Scientist: The target is ribosomal protein S18 acetylase RimI-like enzyme, from Actinomycetes: MPVTVRPRTQLDLDECARLLVEVHERDGYPVEGVADPVSWLTPTTLVRAWAAELTGSVVGHALVTRPTPSDDAATMWIEHGSGVEADLLVFGRLFVGSAGRNQGVGTLLVHTAMTYAKAQGKTLVLDVMEKDQAAIRLYERLGWRNIGSAVHRFGDNQQTTAQCYVAPS

The starting minibinder is: MIVSGRLFSSYDEFEEFFKERGYSLRLISESDNSATFEIYPDDDDDDEVVGIAEFFTDDDEDTDNDLPLAVFYDEFEEDV

Predicted complex (target, then binder):
Amino acid sequence: MPVTVRPRTQLDLDECARLLVEVHERDGYPVEGVADPVSWLTPTTLVRAWAAELTGSVVGHALVTRPTPSDDAATMWIEHGSGVEADLLVFGRLFVGSAGRNQGVGTLLVHTAMTYAKAQGKTLVLDVMEKDQAAIRLYERLGWRNIGSAVHRFGDNQQTTAQCYVAPS
Amino acid sequence: MIVSGRLFSSYDEFEEFFKERGYSLRLISESDNSATFEIYPDDDDDDEVVGIAEFFTDDDEDTDNDLPLAVFYDEFEEDV
Repeated sequence: MPVTVRPRTQLDLDECARLLVEVHERDGYPVEGVADPVSWLTPTTLVRAWAAELTGSVVGHALVTRPTPSDDAATMWIEHGSGVEADLLVFGRLFVGSAGRNQGVGTLLVHTAMTYAKAQGKTLVLDVMEKDQAAIRLYERLGWRNIGSAVHRFGDNQQTTAQCYVAPS
Repeated sequence: MIVSGRLFSSYDEFEEFFKERGYSLRLISESDNSATFEIYPDDDDDDEVVGIAEFFTDDDEDTDNDLPLAVFYDEFEEDV
């Protein structure tokens, strides 16, 4: 059975939430924690979300949102004079469970979101934690371009560097 | 518009996926690593496009190639 990516439905939310909790336990993603996974998966700025399936189970997730002031890549894109907020989507909340690792799930999710944004005439940007080198290698392999970096602060006076990317045109 | 994706083992599997479902593909553009097709039904004059598919092929710079794959969507509607 091949990996497929399809729109996420309301019925998927509990399964995606359980997957997110498992990913967080394994990897520490998201760094903010997972106190309310369903809320994290359903931001008010949500435009489109996708689930990846393997053998009838959800094994991965990603979504796109309208930008907010906290989206560093979108802020940089606008400040660089490269576009306006209305022309942007933000890619994120990308995670892959253990059953989906090394199966092309992340690549398929990223390509799906890129195609969606292109079809909508939107520029797609993202922020990625510097420590997430696997995701950075994926984005760069797919032609995403680094547009700068920002300090991401969270929790116990912790901070990390986020790298900001734009999808190829 | 609904956008979906699927991994394939080959171009032949990608083409057969649509053929088994009653569709054909017409190439409309091509680059080194991808090709874009119109999707149309087999069972009429082959004139009615119902979707678009983009097929991505080899990138052999990484240990995990994750190709081939395709992303495809329904006919685009701009005024929805």

All structures and binding effects here are computed estimates, which only experiments could confirm.

What does D64L+Y73F+F76H do to the binder?

Colleague: It is predicted to be very harmful. Of these positions, only Tyr73 had steady contacts, with target Thr115 and Ala119. The variant cannot be placed reliably, so the cause is unclear, and the start remains our baseline.

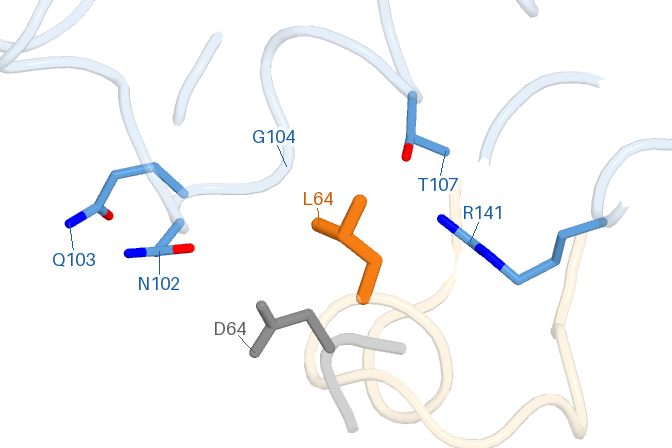
D64L is overlaid on the earlier pose, old side chain gray and new orange, with target Asn102, Gln103 and Arg141 in blue. The close-ups each come from a single predicted structure, whose polar contacts are dashed; the text goes by what most predictions agree on, which may be fewer bonds.

Scientist: What about I2F+L7M+D62A?

Colleague: The modelled interface deteriorates sharply. Binder Met7 keeps the backbone hydrogen bond to target Val3 but loses leucine's packing against it. Binder Asp66 also loses its hydrogen bond to target Thr107.

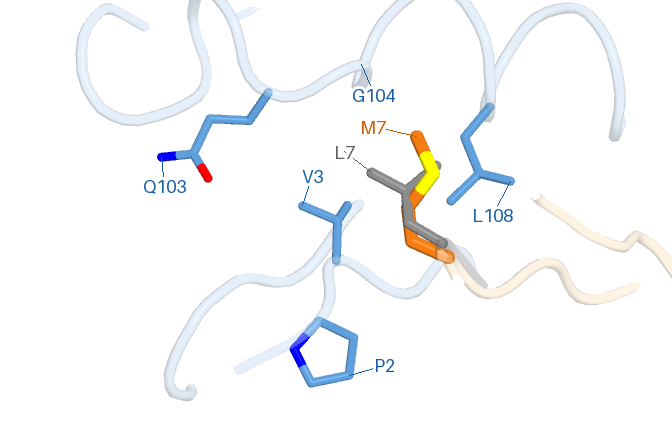
L7M is shown with target Val3, Gly104 and Leu108.

Scientist: And I2A+L7Y+V71I?

Colleague: That is predicted to be harmful. The binder shifts, its Tyr7 bonding to the backbone of target Gly104 instead of Val3. Binder Ile71 gives up valine's packing on the target helix at His111, Thr112 and Thr115.

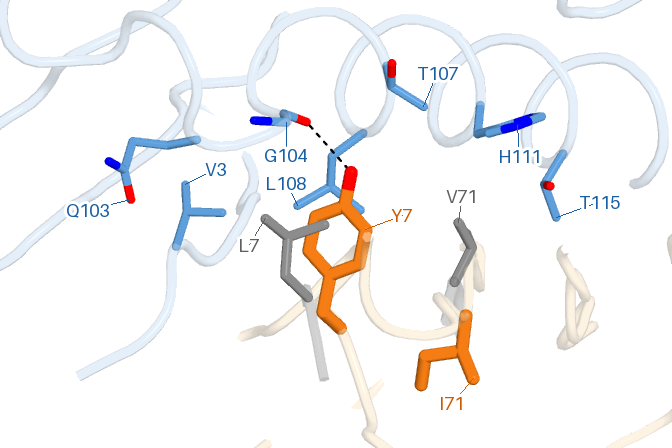
L7Y+V71I appears beside target Val3, Gly104, Leu108 and His111.

Scientist: How does G5Q+E54P+Y73K fare?

Colleague: The modelled interface deteriorates badly, leaving no dependable placement. Binder Gly5 had paired with the backbone of target Val5, and binder Glu54 had a salt bridge to target Lys118. Proline removes that charge and may distort the strand.

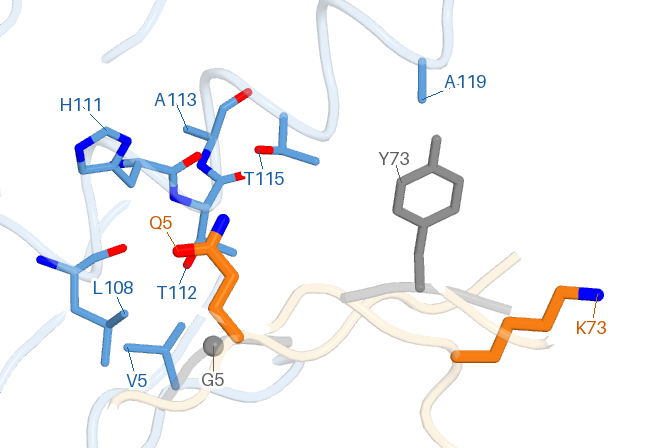
G5Q+Y73K is overlaid on the earlier pose near target Val5, Thr115 and Ala119.

Scientist: What happens with S4N+D59P+A70L?

Colleague: It is predicted to be very harmful, and its docking is uncertain. The original residues had at most glancing contacts, which do not explain the result.

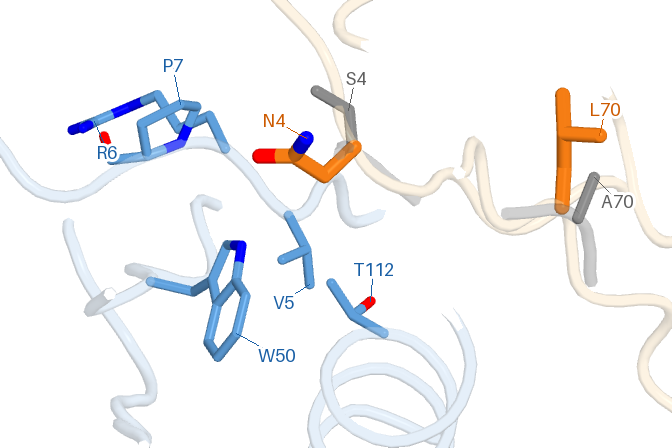
S4N+A70L is shown with target Val5, Pro7 and Trp50.

Scientist: And D59P+L67Y+L69F?

Colleague: The modelled interface improves, and all three substitutions enter the baseline. Binder Phe69 keeps leucine's contacts with target Leu108 and His111 and adds Thr107, perhaps because a ring covers more of the helix. In the binder's loop, Tyr67 grazes target Leu142, Pro59 has no steady partner, and Asn65 gains a hydrogen bond to the backbone of target Asn102. No substitution can be credited alone.

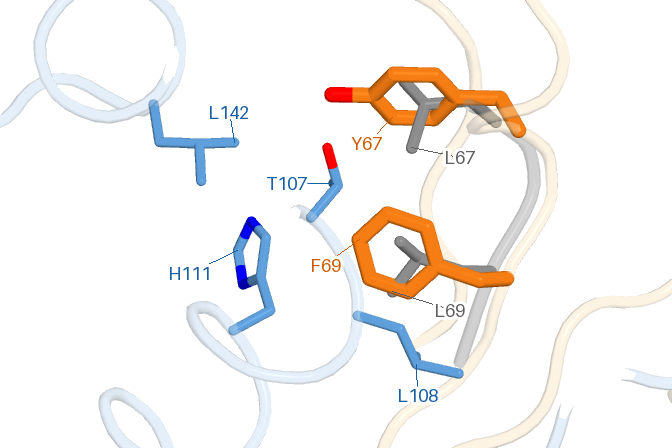
L69F+L67Y appears with target Thr107, Leu108, His111 and Leu142.

Scientist: What about S9R+F69I+F72S?

Colleague: This set is predicted to be helpful and is carried into the baseline. Binder Phe72 had no steady contact, whereas Ser72 nestles against the target helix, hydrogen-bonding to His111 and Thr115. A small hydroxyl side chain may let its strand approach these polar groups. The pose shifts, and binder Ser4 gains backbone pairing with target Val5. Binder Ile69 loses the ring's contacts and Arg9 makes none, though either could contribute indirectly.

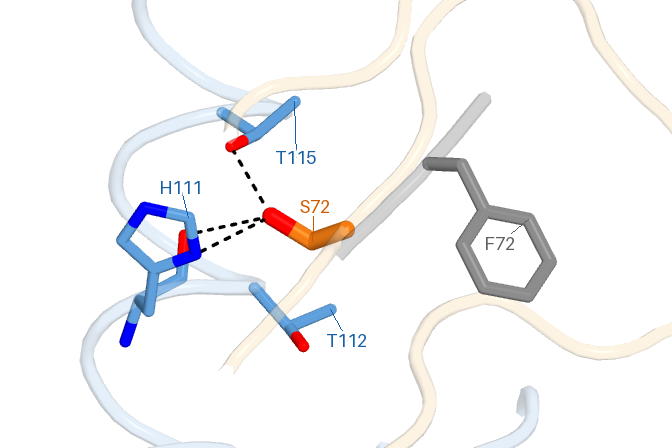
F72S is shown by target His111, Thr112 and Thr115, with the old binder overlaid on the new pose.

Scientist: How does S4E+R6I+D58I compare with that baseline?

Colleague: The modelled interface deteriorates greatly. Binder Glu4 gains a salt bridge to target Arg48, but nonpolar Ile58 in the binder's loop cannot reproduce aspartate's bonds to target Thr107 and Arg141. The binder also moves, and its Glu54 loses the bridge to target Lys118.

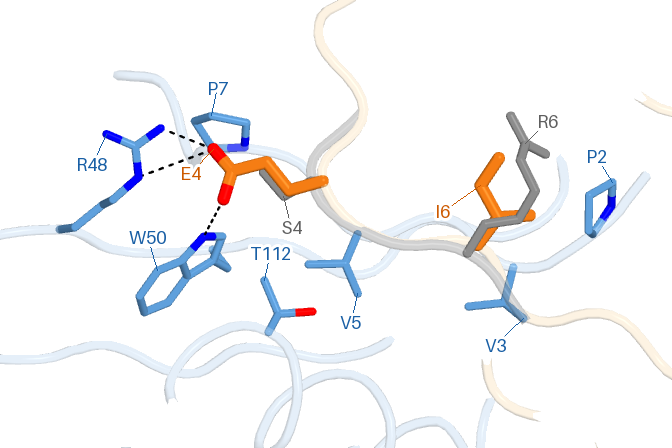
S4E+R6I is drawn with target Pro2, Val5, Arg48 and Trp50.

Scientist: And I2P+R6I+D43N?

Colleague: It is predicted to be harmless but no real gain, so the baseline stays. Binder Ile6 touches target Thr4, as arginine did, and adds Pro2. Binder Ser4 loses its backbone pairing, perhaps offset by a new backbone hydrogen bond from binder Val3 to target Trp50.

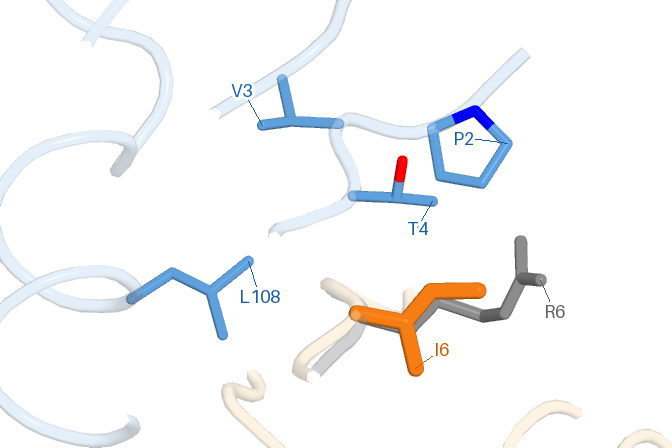
R6I appears beside target Pro2, Val3 and Thr4.

Scientist: What does I2L+E54V+S72T do?

Colleague: The modelled interface deteriorates. In a shifted pose, binder Val54 lacks the charge to pair with target Lys118. Binder Thr72 still hydrogen-bonds to target Thr115 but no longer to His111, so a hydroxyl alone may not ensure serine's fit.

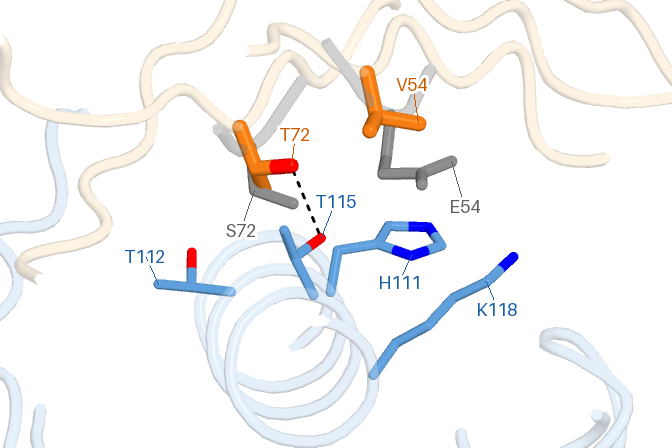
S72T+E54V is shown with target His111, Thr115 and Lys118.

Scientist: How about F56L+Y67W+V71F?

Colleague: That design is predicted to be very harmful. Binder Phe56 lay against target Thr107, His111, Arg141 and Leu142, while the smaller leucine reaches only His111. Binder Trp67 loses tyrosine's hold on target Met1 and Pro2, and binder Phe71 finds no steady partner.

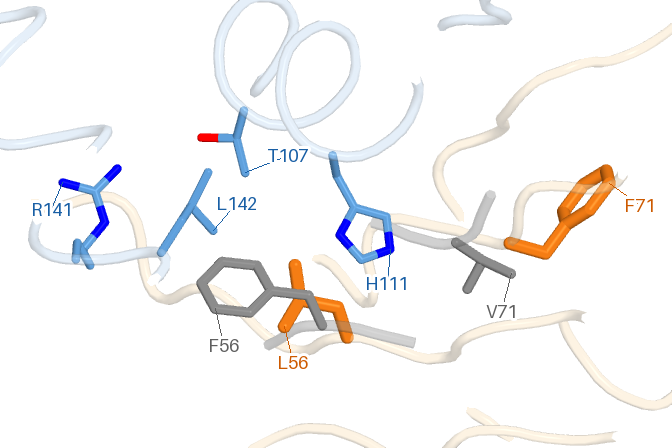
F56L+V71F is drawn with target Thr107, His111, Arg141 and Leu142.

Scientist: And R6M+L7K+D58S?

Colleague: The modelled interface deteriorates severely, with no trustworthy bound arrangement. Binder Lys7 brings charge where leucine met the target's nonpolar Val3 and Leu108, while binder Ser58 removes a charge that paired with target Arg141. Either could matter.

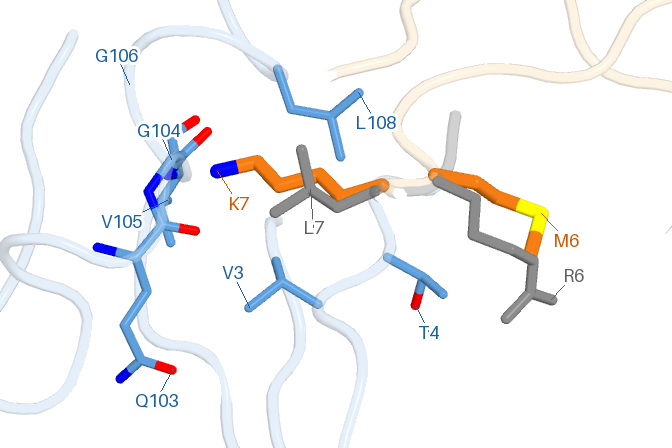
L7K+R6M is overlaid on the earlier pose near target Val3, Thr4 and Leu108.

Scientist: What comes of R6K+L7M+D60E?

Colleague: Although chemically conservative, it is predicted to be very harmful. Binder Lys6 only brushes target Thr4, and binder Met7 loses both backbone pairing and packing with target Val3. Binder Glu60 still touches target Arg141 but lacks aspartate's salt bridge, suggesting that geometry matters alongside charge.

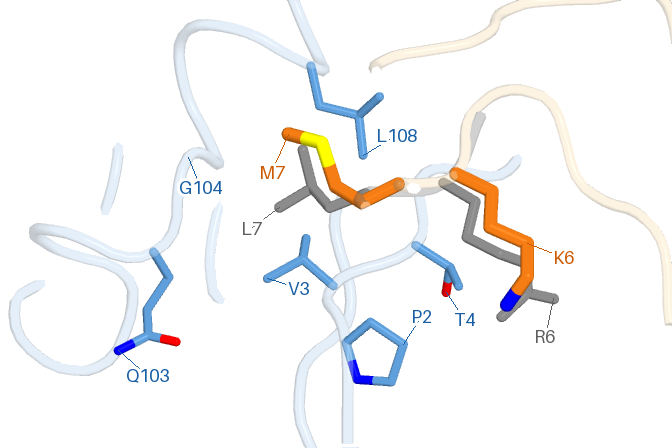
L7M+R6K appears with target Val3, Thr4, Gly104 and Leu108.

Scientist: What about L7Y+V71S+D74Y?

Colleague: The modelled interface deteriorates steeply. Binder Tyr7 again trades backbone pairing with target Val3 for a bond to Gly104, and binder Ser4 lets go of target Val5. Positions 71 and 74 keep their partners, so disturbed strand pairing is a plausible cause.

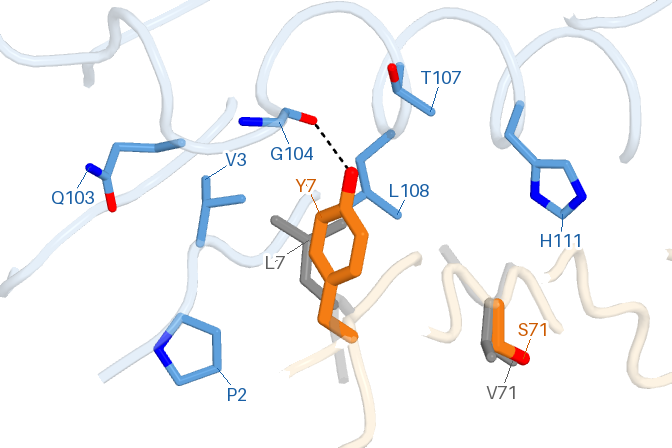
L7Y+V71S is shown beside target Val3, Gly104, Leu108 and His111.

Scientist: And S4T+Y67N+S72F?

Colleague: Together they are predicted to be very harmful. The binder shifts, its Thr4 merely skims target Val5, and its Asn67 loses the target's N-terminus. Restoring binder Phe72 removes serine's hydrogen bonds to the target helix without supplying steady packing.

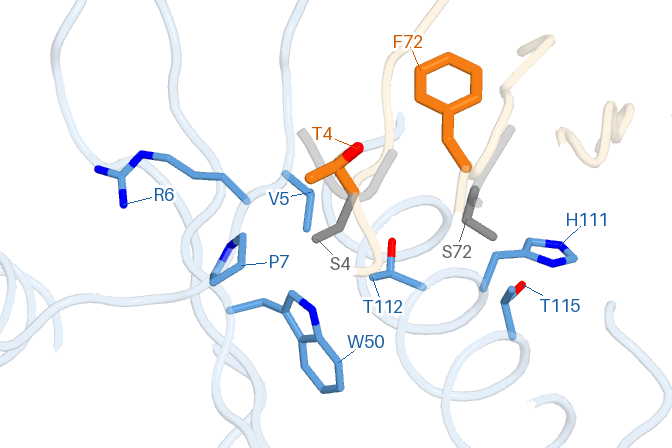
S4T+S72F is drawn with target Val5, His111 and Thr115.

Scientist: How does I2Y+D58N+Y67L fare?

Colleague: Here the modelled interface deteriorates greatly. Binder Tyr2 still rests on target Pro7, but neither binder Asn58 nor Leu67 holds a steady contact. Asparagine resembles aspartate in shape yet cannot form its salt bridge to target Arg141, and leucine lacks tyrosine's ring and hydroxyl.

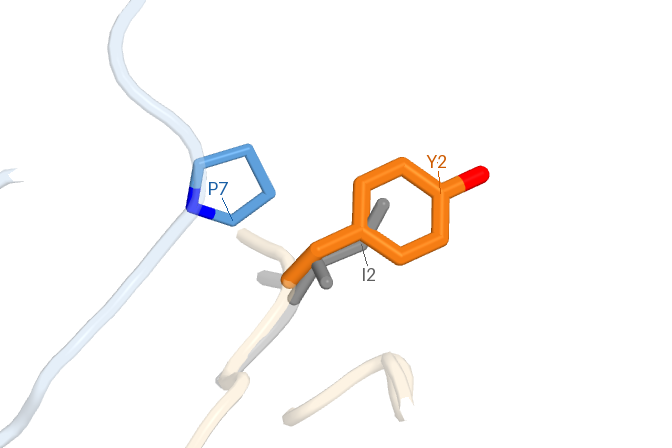
I2Y is shown next to target Pro7.

Scientist: What happens with E54Q+P59E+A70Y?

Colleague: It is predicted to be highly harmful. Binder Gln54 hydrogen-bonds to target Thr115 but forfeits the Lys118 salt bridge, and binder Glu59 loses proline's contact with target Arg141. Binder Tyr70 reaches beyond target Leu108 to Gly104 and Thr107, which apparently does not compensate.

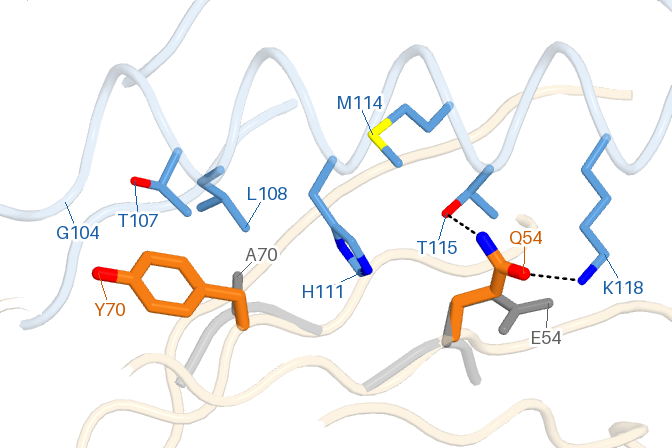
A70Y+E54Q appears with target Thr107, Leu108, Thr115 and Lys118.

Scientist: And V3W+A70Q+S72N?

Colleague: The modelled interface deteriorates drastically, and no convincing pose emerges. Binder Val3 had touched target Thr4, while binder Ala70 and Ser72 sat against the target helix. Every replacement is larger, so crowding is possible, though there are no reliable contacts to confirm it.

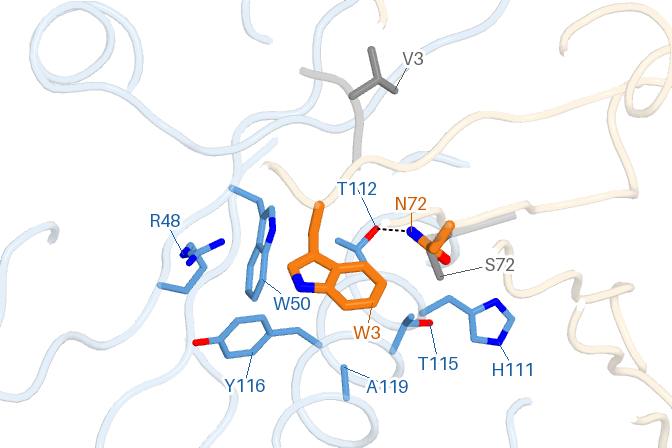
S72N+V3W is drawn with target Trp50, His111, Thr112 and Thr115.

Scientist: Which design comes out best overall?

Colleague: The one carrying S9R+D59P+L67Y+L69I+F72S, which is predicted to be far better than the start and has a confidently modelled interface: MIVSGRLFRSYDEFEEFFKERGYSLRLISESDNSATFEIYPDDDDDDEVVGIAEFFTDPDEDTDNDYPIAVSYDEFEEDV

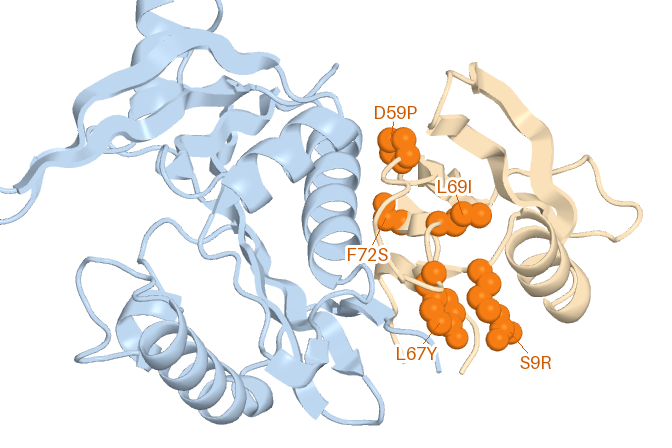
The whole final complex shows the target in pale blue and the binder in pale orange, with side chains that differ from the start as orange spheres.

Scientist: So what does this target want from a binder?

Colleague: The predictions favor a binder strand that pairs with the target's own: Ser4 and Gly5 with target Val5, and Leu7 with target Val3, its branched, nonpolar side chain also reaching target Leu108. Against the target helix they favor small binder residues, Ala70 for packing and Ser72 for hydrogen bonds to target His111 and Thr115.

Around these, they favor acidic binder residues opposite the target's positive charges, with Glu54 facing target Lys118, and Asp58 and Asp60 facing target Arg141. Aromatic rings complete the surface: binder Phe56 spans target His111 and Leu142, and binder Tyr67 holds the target's N-terminus.

Because substitutions come in groups, individual preferences remain inferences. Still, the predictions argue against methionine, tyrosine or lysine at binder position 7, against neutralizing those acids, and against shrinking Phe56, replacing Tyr67 or enlarging Ser72. They favor keeping the Leu7 backbone pairing and the existing salt bridges over trading them for new contacts elsewhere.